# Designing a nanobody against a Toxicofera V-set domain

The target is an immunoglobulin V-set domain-containing protein from Toxicofera, the reptile group that includes snakes.

Target sequence: MGLTADVSLAVATCLLSAEALRIVANPPNPRVGQSVSFSLQDFDYPYICFWSRGNKFNKGSMIFQVEAGRLVRTGGGFTGREHLGKDCAITINNLQASDSIDYNVIILDGKPFLNQRWRDTLIRLHVASEYQKDGSS

Starting nanobody: QVQLVESGGGLVQAGGSLRLSCVVSGSISSSYFVGWYRQAPGKQRELVAAILSTGTTNYVDSVKGRFTISKDNAKKTVYLQMNSLKPEDTADYFCNLAQWSDGFSIVWGQGTQVTVSS

Folding the sequences together gives this model.
Amino acid sequence: MGLTADVSLAVATCLLSAEALRIVANPPNPRVGQSVSFSLQDFDYPYICFWSRGNKFNKGSMIFQVEAGRLVRTGGGFTGREHLGKDCAITINNLQASDSIDYNVIILDGKPFLNQRWRDTLIRLHVASEYQKDGSS
Amino acid sequence: QVQLVESGGGLVQAGGSLRLSCVVSGSISSSYFVGWYRQAPGKQRELVAAILSTGTTNYVDSVKGRFTISKDNAKKTVYLQMNSLKPEDTADYFCNLAQWSDGFSIVWGQGTQVTVSS
């Protein structure tokens, strides 16, 4: 029990230490007209970041290109309702039904000039209707 | 698909110079990142020099003043000029390119070995 359990735990700990990049939405279930913030989790340092609308990245879908913490440019996916936050976070204001899509992020993760690697992930956003709210008013 | 082929590595005496080349085959978009990384035995891979998409060049402190990254767009080649080489520069050197236009792609070369003898 002890030795075998210790070895199994050590292996599991090593595997868990290689966490996949994640996006967390706050709030997780926003409604039309509200805002949502996407924050990164399980990263070291997002030295370079790209956000895009949809599950494929291209200039027509790009929202933000960020390098060394600075906004470099926006792309065709930028609507003017998006704001860059700390650590490559992004806030989308005045949500619309058409915002109910996938959002892809790509980062060069790692402190400058040390153990950097490219990582990517996505989140599917569902923007809830306001019809229940309007109907009761 | 984009491919990277490094060359120019070898054995050199301390104080000597080498020029690494990274030839890029395939289409390069106008928006890309290119960097040279190195990995010594038993160590983690580290970024040595980079050209950001803005054209800015950056270097790890241990090579500033000795190494120069440059590119020749017509030849689709990225260079690392390494001067005043030291034994601690001994490593496998890798070229990395990331580009975004009609899709995002990240490509690594297979590497070229640099050995600096004392």

The site centers on target strands carrying hydrophobic Ile48, Phe50, Ile106, Leu108 and Trp118, alongside polar Gln65 and Glu67. Loops spanning Lys56 to Lys59 and Phe113 to Gln116 flank it.

All structures and binding effects here are computed, and none has been tested experimentally. Each variant is built from and compared with the working design, the best so far. Numbering runs sequentially along each chain and follows no antibody scheme.

## 1. Phenylalanine 33 to valine

In the nanobody's CDR1, Phe33 rests against target Ile48, Leu108 and Trp118. The mutation is computed to be unfavorable and is dropped. No reliable pose emerges, perhaps because valine is too short to cover this hydrophobic patch.

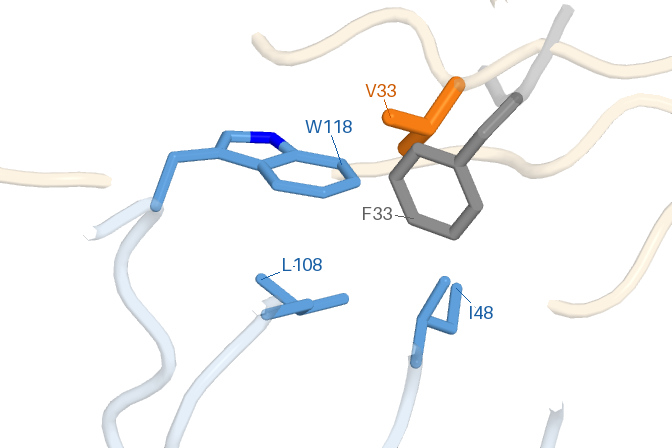
Phenylalanine 33 to valine, with the old side chain gray, the new one orange, and target Ile48, Leu108 and Trp118 blue. These views use one predicted model apiece and draw its polar contacts as dashes; some don't hold up in repeat predictions, and the text doesn't count them.

## 2. Serine 53 to glycine, tryptophan 100 to glutamate, serine 105 to glycine

CDR2's Ser53 hydrogen-bonds to target Gln65 and Glu67. In CDR3, Trp100 lies against target Phe50 and Gln65, while Ser105 has no lasting contact. Together the mutations are predicted to boost binding, and all three enter the working design.

The pose shifts. Gly53 only grazes the target, Gly105 stays clear, and Glu100 meets target Asn58 and Lys59, hydrogen-bonding to the latter's backbone. Binder Tyr32 now reaches target Phe50 and Phe57, and binder Leu52 reaches Glu67. This repacking may explain the gain, but no single mutation can be credited.

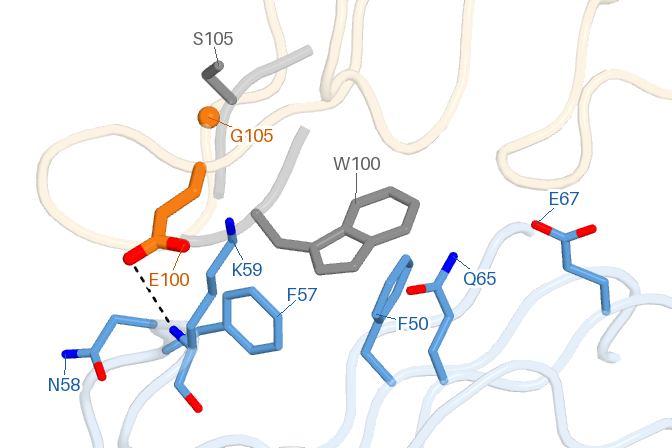
Tryptophan 100 to glutamate and serine 105 to glycine, with target Phe50, Phe57, Asn58, Lys59, Gln65 and Glu67.

## 3. Leucine 52 to serine

Leu52 of CDR2 leans on target Glu67. Serine is expected to reduce affinity sharply, so leucine stays. The variant has no dependable placement, suggesting that a small polar group cannot replace leucine's nonpolar bulk.

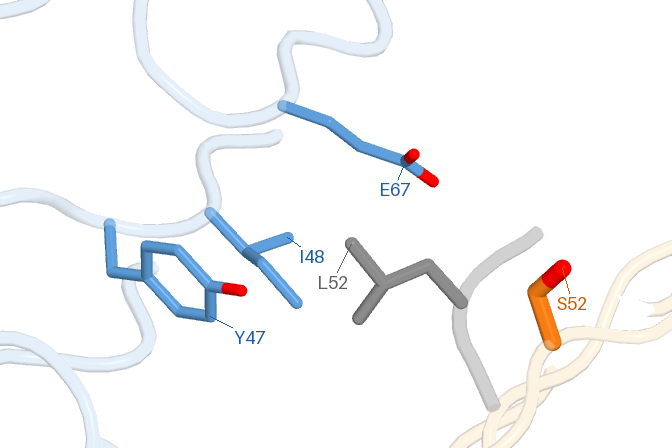
Leucine 52 to serine, overlaid on the earlier pose, with target Tyr47, Ile48 and Glu67.

## 4. Alanine 50 to leucine

Ala50, also in CDR2, makes no persistent target contact. Leucine is computed to be highly unfavorable and is discarded. The complex becomes uncertain, possibly because the larger side chain crowds neighbors that do touch the target.

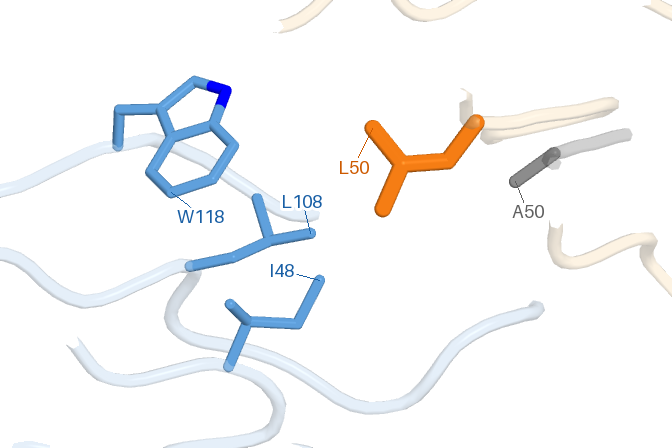
Alanine 50 to leucine, with target Ile48, Leu108 and Trp118.

## 5. Glutamate 100 to glycine

Binder Glu100 touches target Asn58 and Lys59 and bonds to the Lys59 backbone. Glycine is predicted to diminish binding greatly, and glutamate remains. No convincing pose is found; removing the side chain may both release these contacts and loosen CDR3.

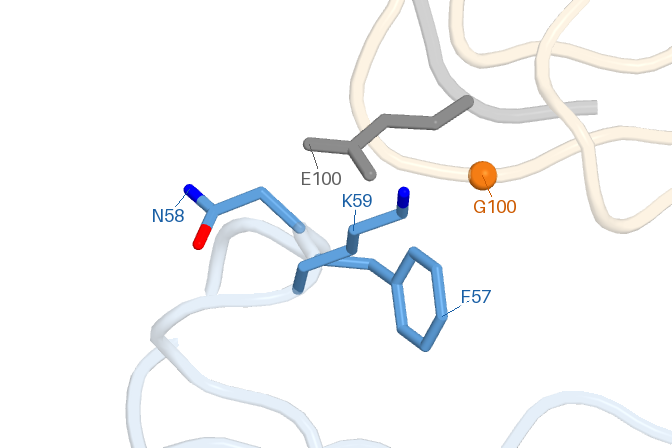
Glutamate 100 to glycine, overlaid on the earlier pose, with target Phe57, Asn58 and Lys59.

## 6. Phenylalanine 33 to methionine

Binder Phe33 covers target Ile48, Leu108 and Trp118. With methionine, affinity is expected to fall steeply, and the working design stands. The variant cannot be placed reliably. Since methionine is also hydrophobic, the patch probably needs the shape of a flat, rigid ring.

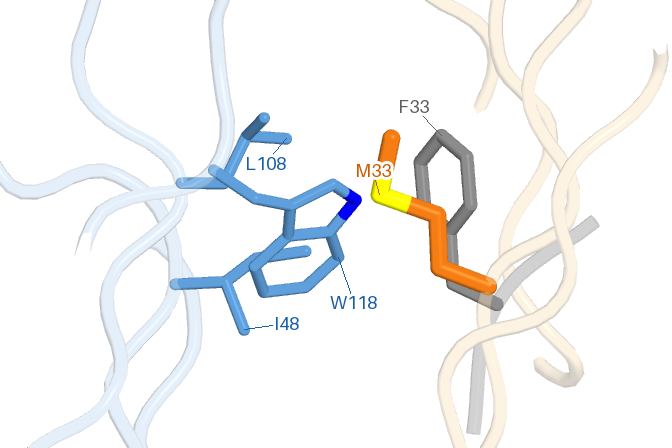
Phenylalanine 33 to methionine, with target Ile48, Leu108 and Trp118.

## 7. Glycine 103 to alanine

Gly103 in CDR3 just brushes target Lys56 and Phe57. Adding a methyl group is computed to be very unfavorable, so glycine is retained. The pose is unresolved, and such light contacts do not explain why. The loop may need backbone angles that only glycine readily adopts.

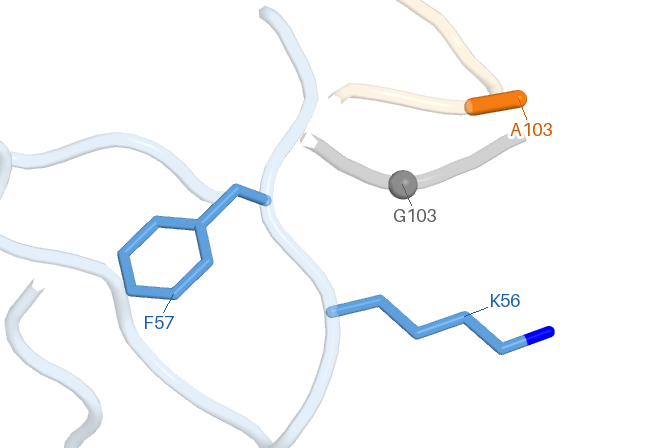
Glycine 103 to alanine, with target Lys56 and Phe57.

## 8. Tyrosine 32 to alanine

CDR1's Tyr32 sits against target Phe50 and Phe57. Alanine is predicted to diminish binding substantially and is not kept.

Ala32 makes no stable contact. Binder Glu100 loses its bond to target Lys59, and binder Phe104 leaves Trp118, although the binder's Ser31 backbone gains a hydrogen bond to Gln65. The tyrosine ring likely both covers aromatic surface and helps position CDR3.

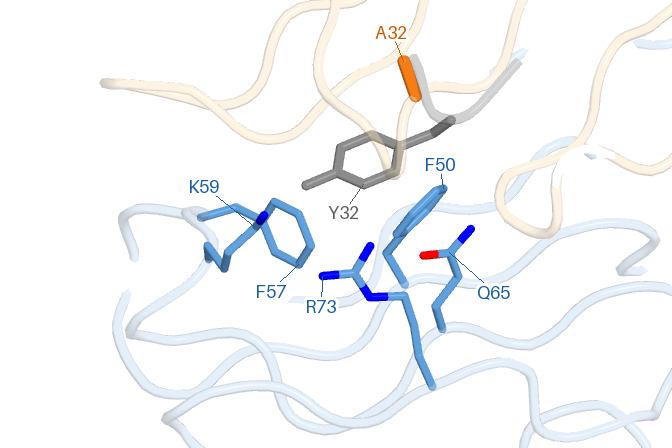
Tyrosine 32 to alanine, with target Phe50, Phe57, Lys59, Gln65 and Arg73.

## 9. Glutamate 100 to phenylalanine

Binder Glu100 lies along target Asn58 and Lys59. Phenylalanine is expected to reduce affinity, leaving the working design unchanged.

The ring settles on target Phe50 and Phe57, while binder Tyr32 loses Phe57 and binder Asp102 loses a salt bridge to target Lys56. The new ring appears to compete for surface that is already occupied.

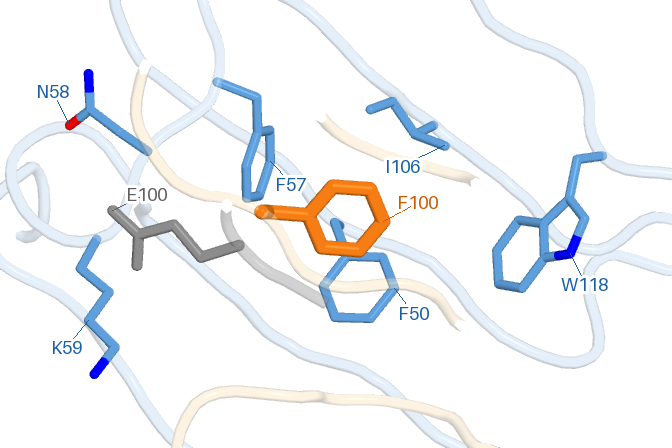
Glutamate 100 to phenylalanine, with target Phe50, Phe57, Asn58, Lys59, Ile106 and Trp118.

## 10. Glutamate 100 to tyrosine

The same glutamate, with its bond to the target's Lys59 backbone, now becomes tyrosine. A large drop in binding is predicted, and the mutation is set aside.

Tyr100 touches target Phe50, Phe57, Asn58 and Met62 but lacks that bond. Extra packing seems a poor trade for the polar contact, though the contacts do not show why tyrosine fares worse than phenylalanine.

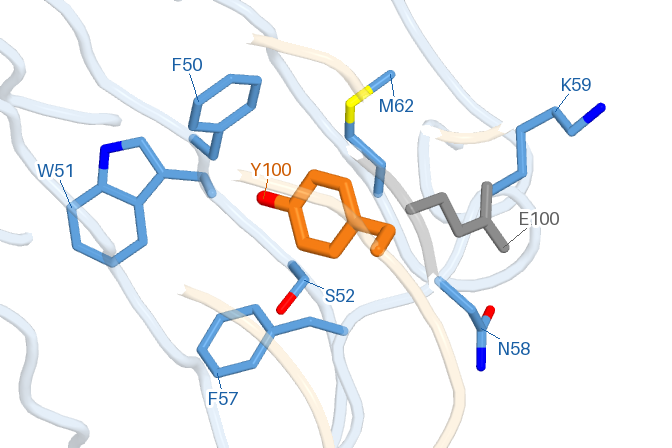
Glutamate 100 to tyrosine, with nearby target residues including Phe50, Phe57, Asn58, Lys59 and Met62.

## 11. Threonine 54 to serine

Thr54 in CDR2 hydrogen-bonds to target Glu67 and rests on Val72. Serine is expected to enhance affinity greatly and joins the working design.

Ser54 preserves both contacts and adds a backbone hydrogen bond to Glu67. In the binder's framework, Tyr37 gains a hydrogen bond to target Gln116, Gln44 packs against Asn115, and Arg45 bonds to Asn115 backbone to backbone. Shedding the methyl group plausibly lets CDR2 sit closer and the whole nanobody settle.

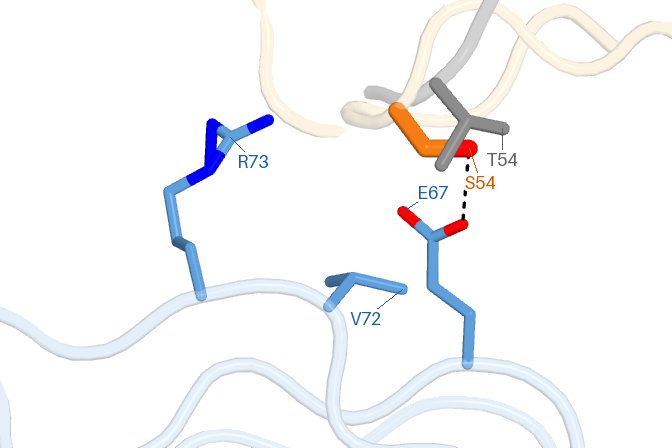
Threonine 54 to serine, with target Glu67, Val72 and Arg73.

## 12. Serine 54 to valine

Binder Ser54 holds target Glu67 through side chain and backbone, and touches Val72. Valine is computed to be strongly unfavorable, so serine stays. Only the Val72 contact survives. Read with threonine, this suggests that the position needs a hydroxyl and dislikes branching.

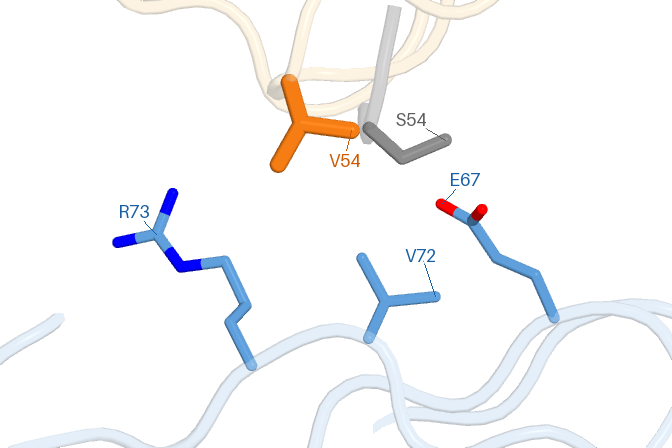
Serine 54 to valine, with target Glu67, Val72 and Arg73.

## 13. Leucine 52 to aspartate

Binder Leu52 lies against target Glu67. Aspartate is predicted to diminish binding severely and is rejected. No trustworthy pose results. Like serine, aspartate removes nonpolar bulk, and its negative charge may also repel Glu67.

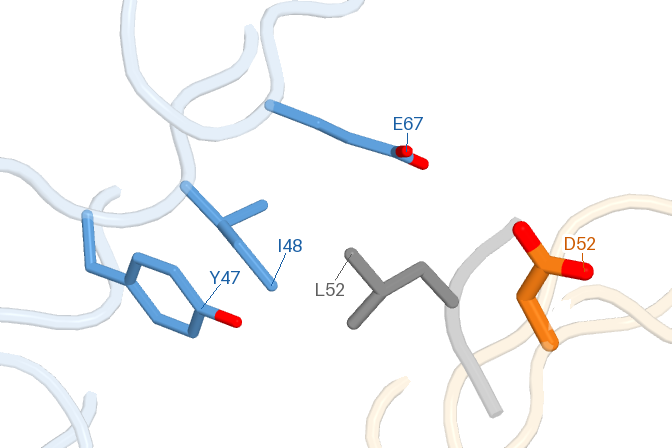
Leucine 52 to aspartate, overlaid on the earlier pose, with target Tyr47, Ile48 and Glu67.

## 14. Leucine 52 to phenylalanine

Here the binder leucine adjoining target Glu67 becomes aromatic. Affinity is expected to be much reduced, and leucine is kept. The placement is again uncertain. With smaller and larger replacements both faring poorly, the space probably matches leucine's size and shape.

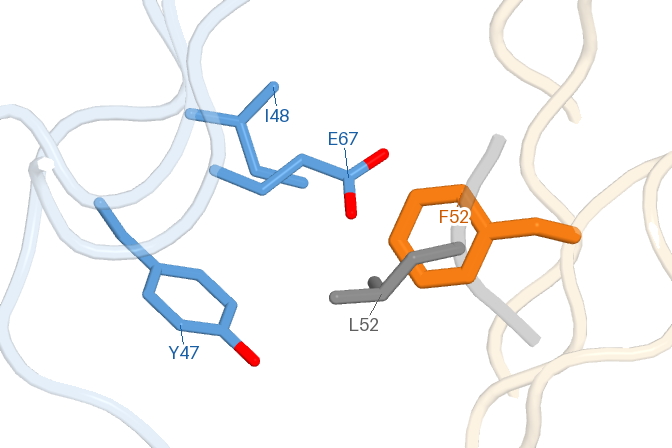
Leucine 52 to phenylalanine, overlaid on the earlier pose, with target Tyr47, Ile48 and Glu67.

## 15. Phenylalanine 33 to tryptophan

Binder Phe33 fits against target Ile48, Leu108 and Trp118. Tryptophan is computed to be markedly unfavorable and is not carried forward. It yields no reliable complex, so aromatic character alone seems insufficient; the double ring may be too large.

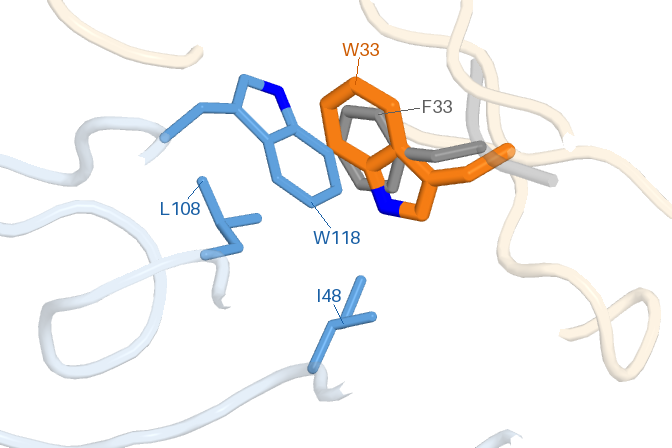
Phenylalanine 33 to tryptophan, with target Ile48, Leu108 and Trp118.

## 16. Threonine 57 to isoleucine

Thr57 in CDR2 has no sustained target contact. Isoleucine is predicted to boost binding and is adopted. It makes no lasting contact either, so the interface does not explain the gain, which may come from steadying CDR2.

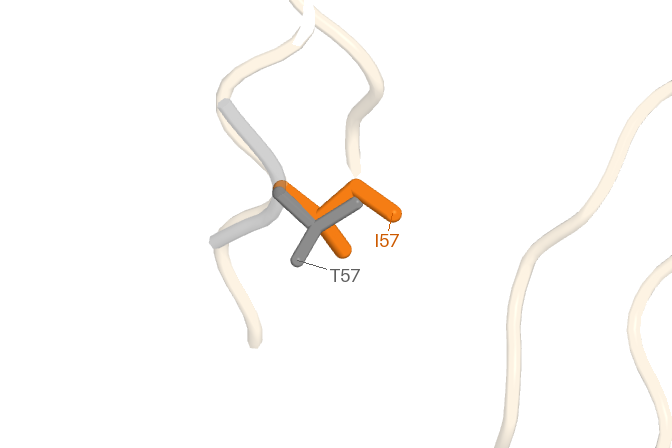
Threonine 57 to isoleucine, with no target residue near enough to draw.

## What this target favors

The best design carries Gly53, Ser54, Ile57, Glu100 and Gly105. It is predicted to bind far better than the starting nanobody, with a confidently modeled interface.

Final sequence: QVQLVESGGGLVQAGGSLRLSCVVSGSISSSYFVGWYRQAPGKQRELVAAILGSGTINYVDSVKGRFTISKDNAKKTVYLQMNSLKPEDTADYFCNLAQESDGFGIVWGQGTQVTVSS

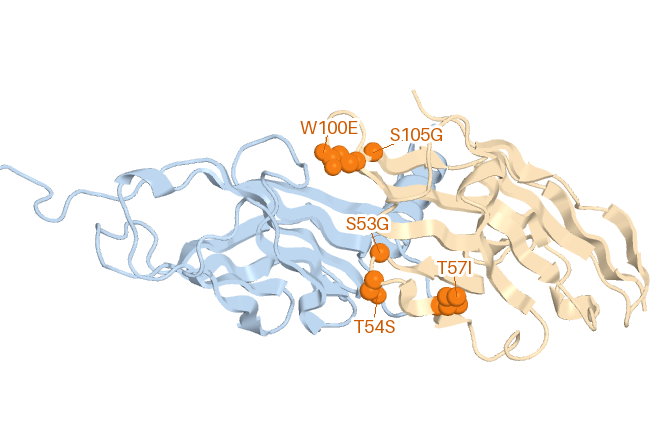
The final complex, with the target pale blue, the binder pale orange and mutated side chains as orange spheres.

The predictions favor closely fitted aromatic rings at the center: binder Phe33 on target Ile48, Leu108 and Trp118, and binder Tyr32 on Phe50 and Phe57. Binder Phe104 shares this surface, and Leu47 and Val60 cover target Phe113, though these positions are not varied.

Around target Glu67, the models prefer binder Leu52 for packing and a small hydroxyl at 54, with the backbones of Gly53 and Ser54 adding hydrogen bonds. At the target's Lys56 to Lys59 loop, they prefer glutamate at binder position 100, which in the final model retains only its packing on Asn58, while binder Asp102 pairs with Lys56.

In the binder, the predictions argue against reshaping Phe33 or Leu52, truncating Tyr32 or Glu100, placing a ring at 100 or a branched side chain at 54, and enlarging Ala50 or Gly103.